User: How does an antibody grip a surface of exposed strands, where backbone groups need hydrogen-bond partners and greasy side chains sit among charges of both signs? The target is an MmpS family membrane protein from Micromonosporaceae, possibly just one domain of it, and the binder is an Fv.

Target: MKRVMATVLIGATVLLSGACGSGDGGKHGEITYEVSGESGATADVTRVLPPEEGGNSSVTFAAQKLPLSQNARISKGTFEVRATASKGAATCRIVVDGKEADKRTGAPGKEVTCKATVAES

Starting Fv: VH: QVQLVQSGGEVKKPGASVKVSCKASGYTFTKFAISWVRQAPGQGLEWMGWIYPKNGKTNYEQKFQGRVTMTTDTSTGTAYMELRSLTSDDTAVYYCARSLAYVDGSDYPNPLDVWGQGTTVTVSS VL: DIQLTQSPDSLAVSLGERATINCKSSQSLASSYFGFYLIAWYQQKPGQPPKLLIYWANNQASGVPDRFSGSGSGTDFTLTISSLQAEDVAVYYCQQGYNKTLTFGGGTKVDIK

Co-folded model of the target and the binder:
């Protein structure tokens, strides 16, 4: 008996194209936060915000569809993303000016943390 | 399931007040700001203000300053919006909506990911 | 005050074709604090509350079909429906949150041609 194979991976692969800075040295100003996991997983995603008057803050996005990619403008400091997947393990990744600065995979059901420091040039 | 369930529709005379309730469930009520947005018949969306339940802080759109009061009851997970001195221009559907994210240590508004079903308020002379 | 101008006011598109909606802000929506452009897109069908589609310019909200995408920077932003479906007939709104306030665009009605 033939098994029906419905391979629907077309949409997920396209997320790596586009505005990713090539890391060609002249393009400061972009940091990308990526969170991935099992097909159909969601994640609570927390970004630690750069220092501001009154100290550090964080922003938390609940139940985000994975894969998630959020682009942000760079400032100096330490940037952090934390994620906990609804099922399976989460992988976080931070890209600074087109170059991978951190990538980590957590244990299933556990929070994973990625960090990057952007120094003065 | 994250839900916002609003009180039923109301008919009011000019000069009266209306108080709309918004019962939240399925999440930590005190962590997320609640905005109120209205829509007059055939018109676009008009933001009225937000309230942050953790500390009761509000930010009202200037048009509504002095006429609107937003409150919460954290023991029941309910937000309220009272609009006073009604005119026929206040005839609209009134929505409550929850902020997409919460910002620890700050009361910044952000996009609205969960909306109540709306409450129709009709002000007729 | 930040003003948002949506264009066009209405748009008719054949099923399966691309729909493009523009939103222009009177000033930059870039936030150094959040690191995003503080603009969102909503869909509203008759008799229903708005539904969040896209947040902070290009981030797809949970459960939103992949045919919806956002792009743009600075003052100019675009919502794209890559292959219009019958259920996409609605009014679409952009919304900014830059100054601790929320302002909506005037809306764009999308219909089947």
């Amino acid at each position: 008996m033939k098994r029906v194979m419905a391979t629907v991976l077309i949409g997920a692969t396209v997320l790596l194209s586009g505005a990713c800075g090539s890391g060609d040295g002249g393009k400061h100003g972009e940091i990308t936060y990526e969170v991935s996991g099992e097909s159909g997983a969601t994640a609570d995603v927390t970004r630690v915000l750069p220092p501001e008057e009154g100290g550090n803050s964080s922003v938390t996005f609940a139940a985000q569809k994975l894969p998630l990619s959020q682009n942000a403008r760079i400032s100096k400091g330490t940037f952090e993303v934390r994620a906990t997947a609804s099922k399976g393990a989460a992988t976080c990744r931070i890209v600074v000016d087109g170059k991978e600065a951190d990538k980590r995979t957590g244990a299933p059901g556990k929070e994973v943390t990625c960090k990057a420091t952007v120094a003065e040039s | 399931q994250v839900q916002l369930v609003q009180s039923g529709g109301e008919v009011k005379k000019p000069g009266a007040s209306v108080k709309v309730s918004c019962k939240a469930s399925g999440y930590t009520f005190t962590k997320f700001a609640i905005s109120w947005v209205r829509q007059a018949p055939g018109q676009g969306l008009e933001w009225m203000g937000w309230i942050y339940p953790k500390n009761g802080k509000t930010n009202y759109e200037q048009k509504f300053q002095g006429r609107v009061t937003m409150t919460t009851d954290t023991s029941t997970g309910t937000a309220y919006m009272e609009l006073r001195s009604l005119t026929s221009d206040d005839t609209a559907v009134y929505y409550c909506a929850r902020s997409l994210a919460y910002v620890d240590g700050s009361d910044y508004p952000n996009p609205l990911d969960v909306w109540g079903q709306g409450t129709t308020v009709t002000v007729s002379s | 005050d930040i003003q948002l101008t949506q264009s066009p006011d209405s748009l008719a598109v054949s099923l399966g074709e691309r729909a493009t909606i523009n939103c222009k802000s009177s000033q930059s929506l870039a936030s150094s604090y959040f690191g995003f452009y503080l603009i969102a897109w909503y869909q509203q069908k008759p008799g229903q509350p708005p539904k969040l589609l896209i947040y902070w310019a290009n981030n797809q909200a949970s459960g939103v079909p992949d045919r919806f995408s956002g792009s743009g920077s600075g003052t100019d932003f675009t919502l794209t429906i890559s292959s219009l479906q019958a259920e996409d007939v609605a009014v679409y709104y952009c919304q900014q949150g830059y100054n601790k306030t929320l302002t909506f665009g005037g809306g764009t009605k999308v219909d089947i041609k």

Model: It has to match backbone, shape and charge together. In the starting model, CDR-H3 runs along the target's S58 to F61, while VL loops reach L49, E52 and the strand from Q70 to R73. Numbering is sequential along each chain, and residues without a VH or VL label are the target's. All structures and binding outcomes here are a prediction model's judgments, not measurements. Each round mutates the template, meaning the best design so far.

User: What does VL Y37T do?

Model: The design ranks lower, so the template stays. In CDR-L1, VL Y37 hydrogen-bonds to R73, whereas threonine finds no lasting partner, probably because its hydroxyl cannot reach. The pose also moves, with VL Y33 leaving E52 for G54.

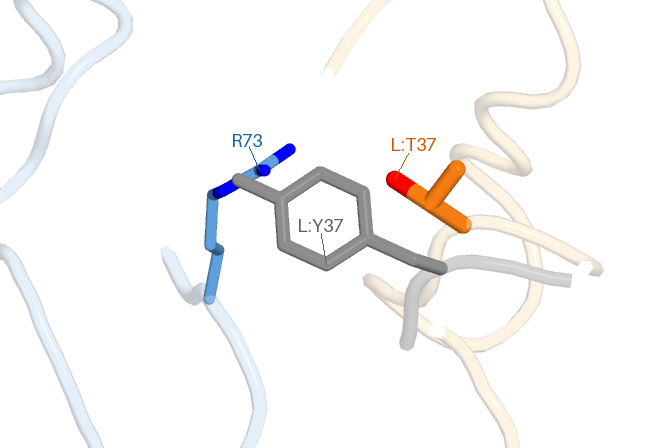
VL Y37T beside R73, with the old side chain gray, the new one orange and target residues blue. Throughout, dashed lines are the polar contacts of just the one model drawn; the description keeps to bonds found in a majority of the models.

User: And VL Y37D?

Model: This one is more likely to bind, by the model, and becomes the template. The hydrogen bond to R73 gives way to a salt bridge. Aspartate is short too, but its negative charge complements the arginine, which plausibly explains the difference from threonine.

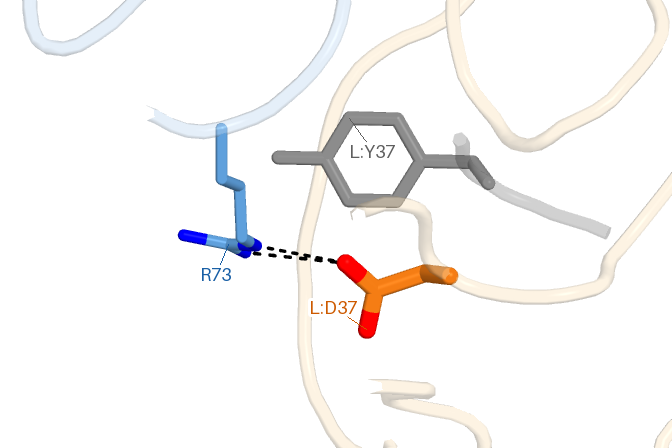
VL Y37D with the target's R73.

User: What about VH Y102K?

Model: It ranks lower and is dropped. In CDR-H3, VH Y102 pairs its backbone with that of T60 and rests its ring against the same residue. Lysine preserves only the backbone bond. The pose shifts and VL F34 meets V59, but that apparently does not repay the lost ring contact.

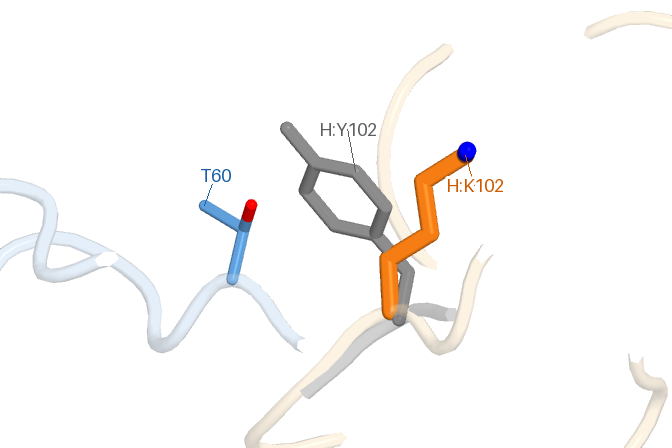
VH Y102K with the target's T60.

User: How does VH F32L + VH D104S + VL Y33R fare?

Model: The trio ranks higher and is carried forward. In CDR-H1, VH L32 lies against A62 as the phenylalanine did. In CDR-H3, VH S104 keeps the backbone pairing with S58 and adds hydrogen bonds to its backbone and side chain. In CDR-L1, VL R33 gives up tyrosine's contact with L49, keeps the bond to S57 and turns a hydrogen bond with E52 into a salt bridge.

As the pose adjusts, VH K31 gains a salt bridge to D44 and touches A62, while VH Y102's ring leaves T60 and VL F36 leaves N71. Better polar matching may be the reason for the gain, but no single mutation can be credited.

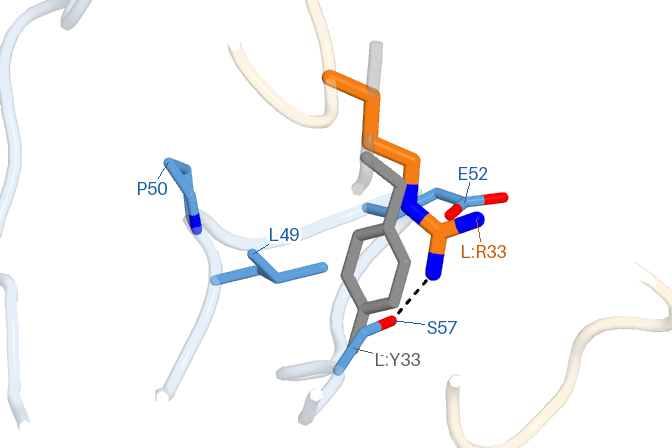
VL Y33R among the target's L49, P50, E52 and S57.

User: What happens with VH L100Y + VL R33L + VL S62T?

Model: The model finds this far less likely to bind, so it is discarded. In CDR-H3, VH L100 lay against F61, but tyrosine engages Q64 instead. VL L33 touches L49 and E52, yet cannot form arginine's salt bridge or its bond to S57. In CDR-L2, VL T62 loses serine's contact with K65. The pose changes, adding a bond from VL F34 to R47 and breaking that from VL Y55 to Q70. Both hydrophobic and charged contacts suffer, so the blame cannot be assigned.

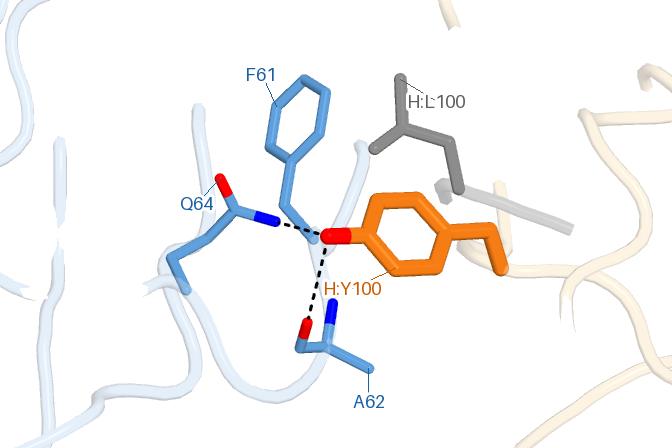
VH L100Y near the target's F61, A62 and Q64.

User: And VH L100K + VL S31T + VL D37N?

Model: That combination ranks lower, leaving the template as it is. VH K100 stays against F61 and adds a hydrogen bond to Q64. In CDR-L1, VL T31 loses serine's glancing contact with R73, neutral VL N37 loses the salt bridge, and VL F36 comes off A72. Given the earlier result with aspartate, the missing charge is a likely cause, though burying lysine beside F61 could also cost something.

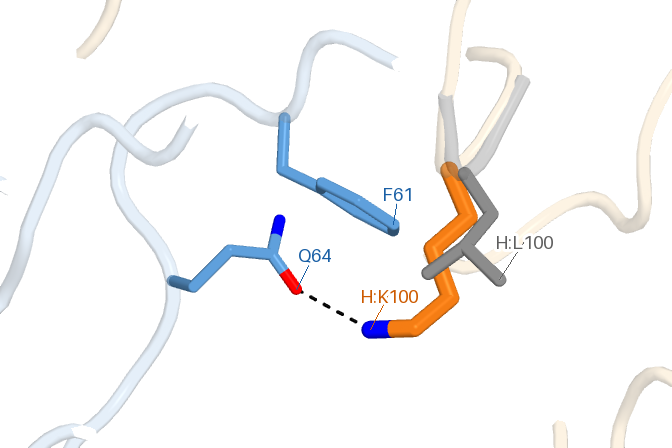
VH L100K with the target's F61 and Q64.

User: What does VL F34T change?

Model: The rank is about the same, and the template keeps phenylalanine. Its ring in CDR-L1 sits against L49, whereas threonine only grazes R47, L49 and A72. That hydrophobic contact seems to contribute little.

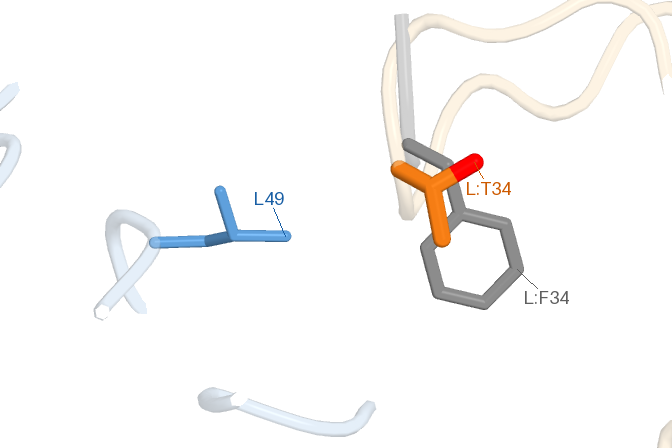
VL F34T with the target's L49.

User: What about VH Y102K on the present template?

Model: Now it is more likely to bind, by the model, and it joins the template. Either residue pairs its backbone with T60. The tyrosine ring has already left T60 in this background, so replacing it presumably costs less than before. The contacts do not explain the gain itself: the pose shifts, VH K31 leaves A62 and VL F36 leaves A72.

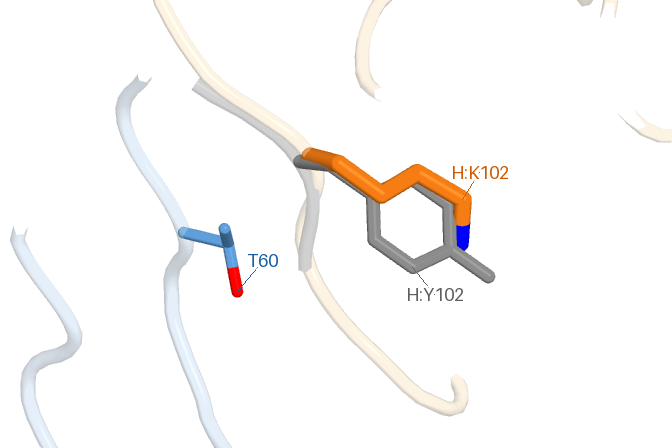
VH Y102K beside the target's T60.

User: How about VH R98F + VH A101Y + VL F36W?

Model: The result ranks far lower and is set aside. At the base of CDR-H3, VH R98 hydrogen-bonds to the backbone of A62, which a phenylalanine side chain cannot do. VH Y101 touches F61 as alanine did, and VL W36 in CDR-L1 settles against R47 and A72. In the altered pose, VH L100 moves from F61 to A62, pairing with its backbone, while VH L32 loses A62 and VH K31 loses D44. The missing arginine or crowding by the tyrosine could each drive this rearrangement.

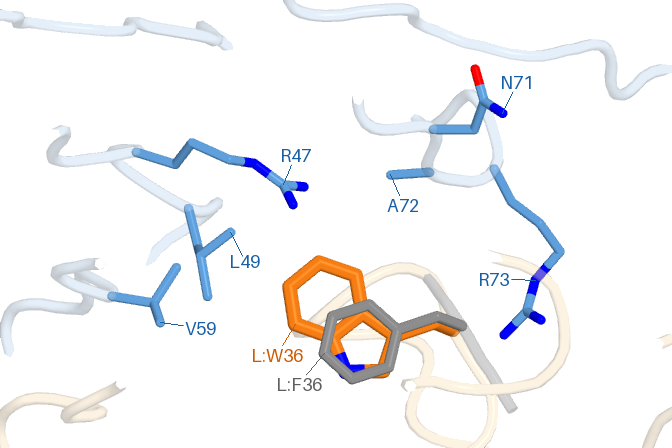
VL F36W amid the target's R47, L49, V59, N71, A72 and R73.

User: And VL F36W alone?

Model: It leaves the rank essentially unchanged and is not adopted. Phenylalanine just brushes R47 and R73, while the larger tryptophan lies against R47, V59 and A72, with no predicted benefit. This points to the VH mutations as the likely trouble in the previous round.

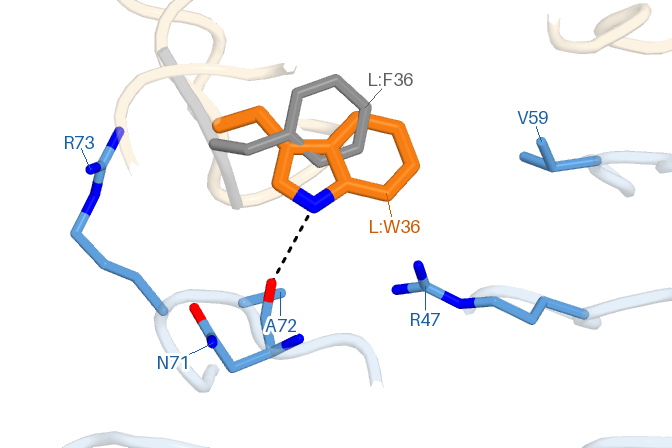
VL F36W with the target's R47, V59, N71, A72 and R73.

User: What follows from VH R98N + VH S104Q + VL N59G?

Model: By the model, binding becomes far less likely, and the template stands. VH N98 loses the bond to A62's backbone, perhaps for lack of reach. VH Q104 retains only the backbone pairing with S58. In CDR-L2, VL G59 has no side chain to replace asparagine's bond to the backbone of N71. Elsewhere, VH D113 releases Q64 and VL Y55 loses its bond to Q70, although VL F36 gains R47 and A72. The broad loss of hydrogen bonds may account for the fall.

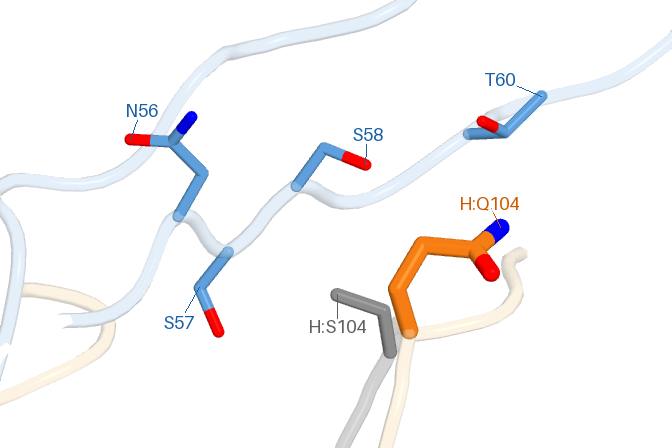
VH S104Q near the target's N56, S57, S58 and T60.

User: What about VL D37E?

Model: The two rank about level, so aspartate stays. Glutamate also forms the salt bridge with R73, suggesting that the charge matters more than the exact length of the acid.

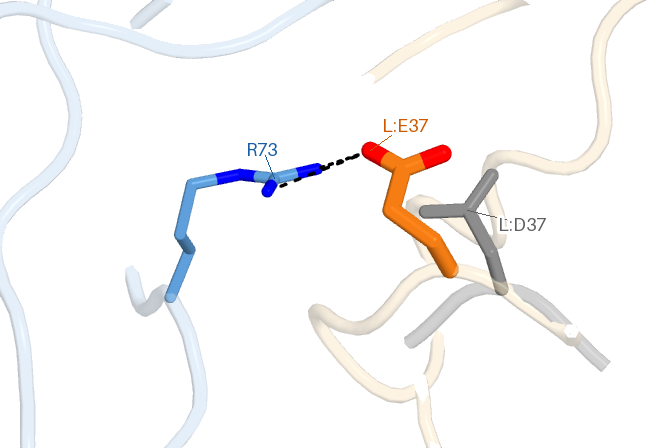
VL D37E with the target's R73.

User: And VH S106T?

Model: It makes no real difference to the rank and is not kept. Neither residue holds a contact with the target from this CDR-H3 position. The pose moves, letting VL R33 bond to P50's backbone and VL F34 touch V59, without a predicted gain.

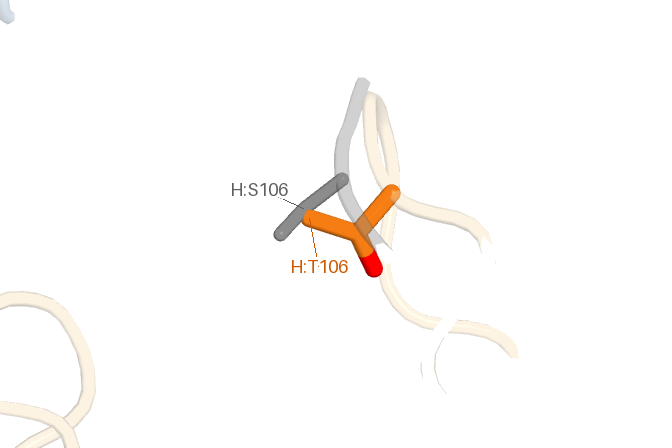
VH S106T, with the old binder laid onto the new pose and no target residue near enough to draw.

User: What does VH S104Q do by itself?

Model: The design is about as likely to bind, by the model, and serine remains. Glutamine keeps the backbone pairing and a side-chain bond with S58, losing only serine's extra bond to that backbone. The earlier large drop therefore probably involves VH R98N, VL N59G or the combination.

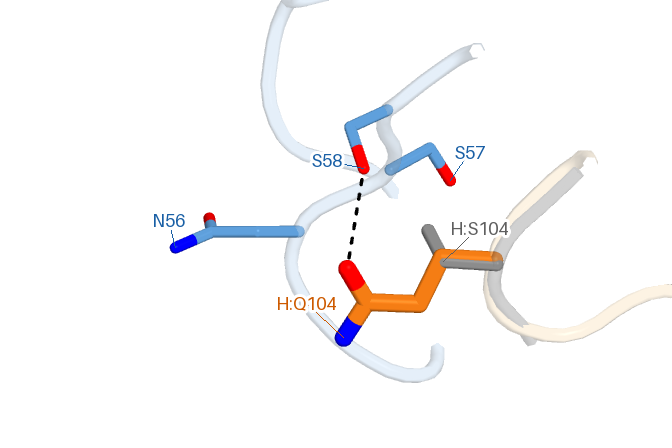
VH S104Q with the target's N56, S57 and S58.

User: Which design is best overall?

Model: The template from round eight, carrying VH F32L + VH Y102K + VH D104S + VL Y33R + VL Y37D. It ranks far higher than the start, and its predicted interface is confident.

Final Fv: VH: QVQLVQSGGEVKKPGASVKVSCKASGYTFTKLAISWVRQAPGQGLEWMGWIYPKNGKTNYEQKFQGRVTMTTDTSTGTAYMELRSLTSDDTAVYYCARSLAKVSGSDYPNPLDVWGQGTTVTVSS VL: DIQLTQSPDSLAVSLGERATINCKSSQSLASSRFGFDLIAWYQQKPGQPPKLLIYWANNQASGVPDRFSGSGSGTDFTLTISSLQAEDVAVYYCQQGYNKTLTFGGGTKVDIK

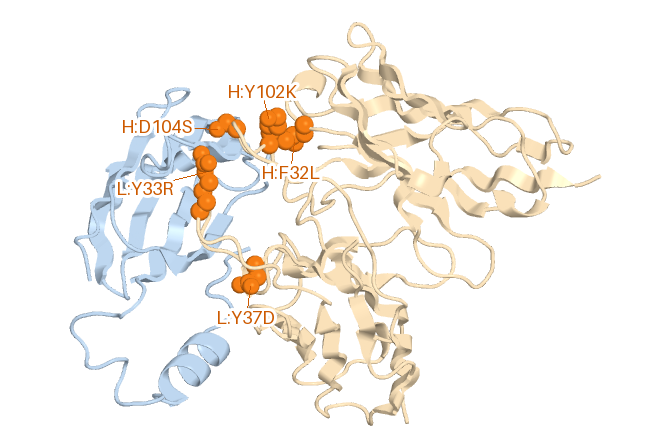
The whole final complex, with the target pale blue, the binder pale orange and side chains that differ from the start as orange spheres.

User: So what does this target want from a binder?

Model: The predictions favor a CDR-H3 that pairs its backbone with S58 and T60, through VH positions 104 and 102. Serine or glutamine suits the first, while the choice of lysine or tyrosine at the second depends on the background. Nonpolar VH V103 covers V59, and VH L100, VH A101 and VL W56 surround F61.

The clearest preference is an acid, aspartate or glutamate, at VL position 37 facing R73. The best design also pairs VH K31 with D44 and places VL R33 against E52 and S57, though the E52 salt bridge is absent from its final model. VH R98 and VL N59 bond to the backbone at A62 and N71 and look worth preserving, although they were changed only alongside other mutations.

The predictions argue against short neutral residues at VL position 37 and, less surely, aromatics at VH positions 98, 100 and 101 or leucine at VL position 33. Extra bulk at VL position 36 brings no predicted reward, and the ring at VL position 34 appears dispensable.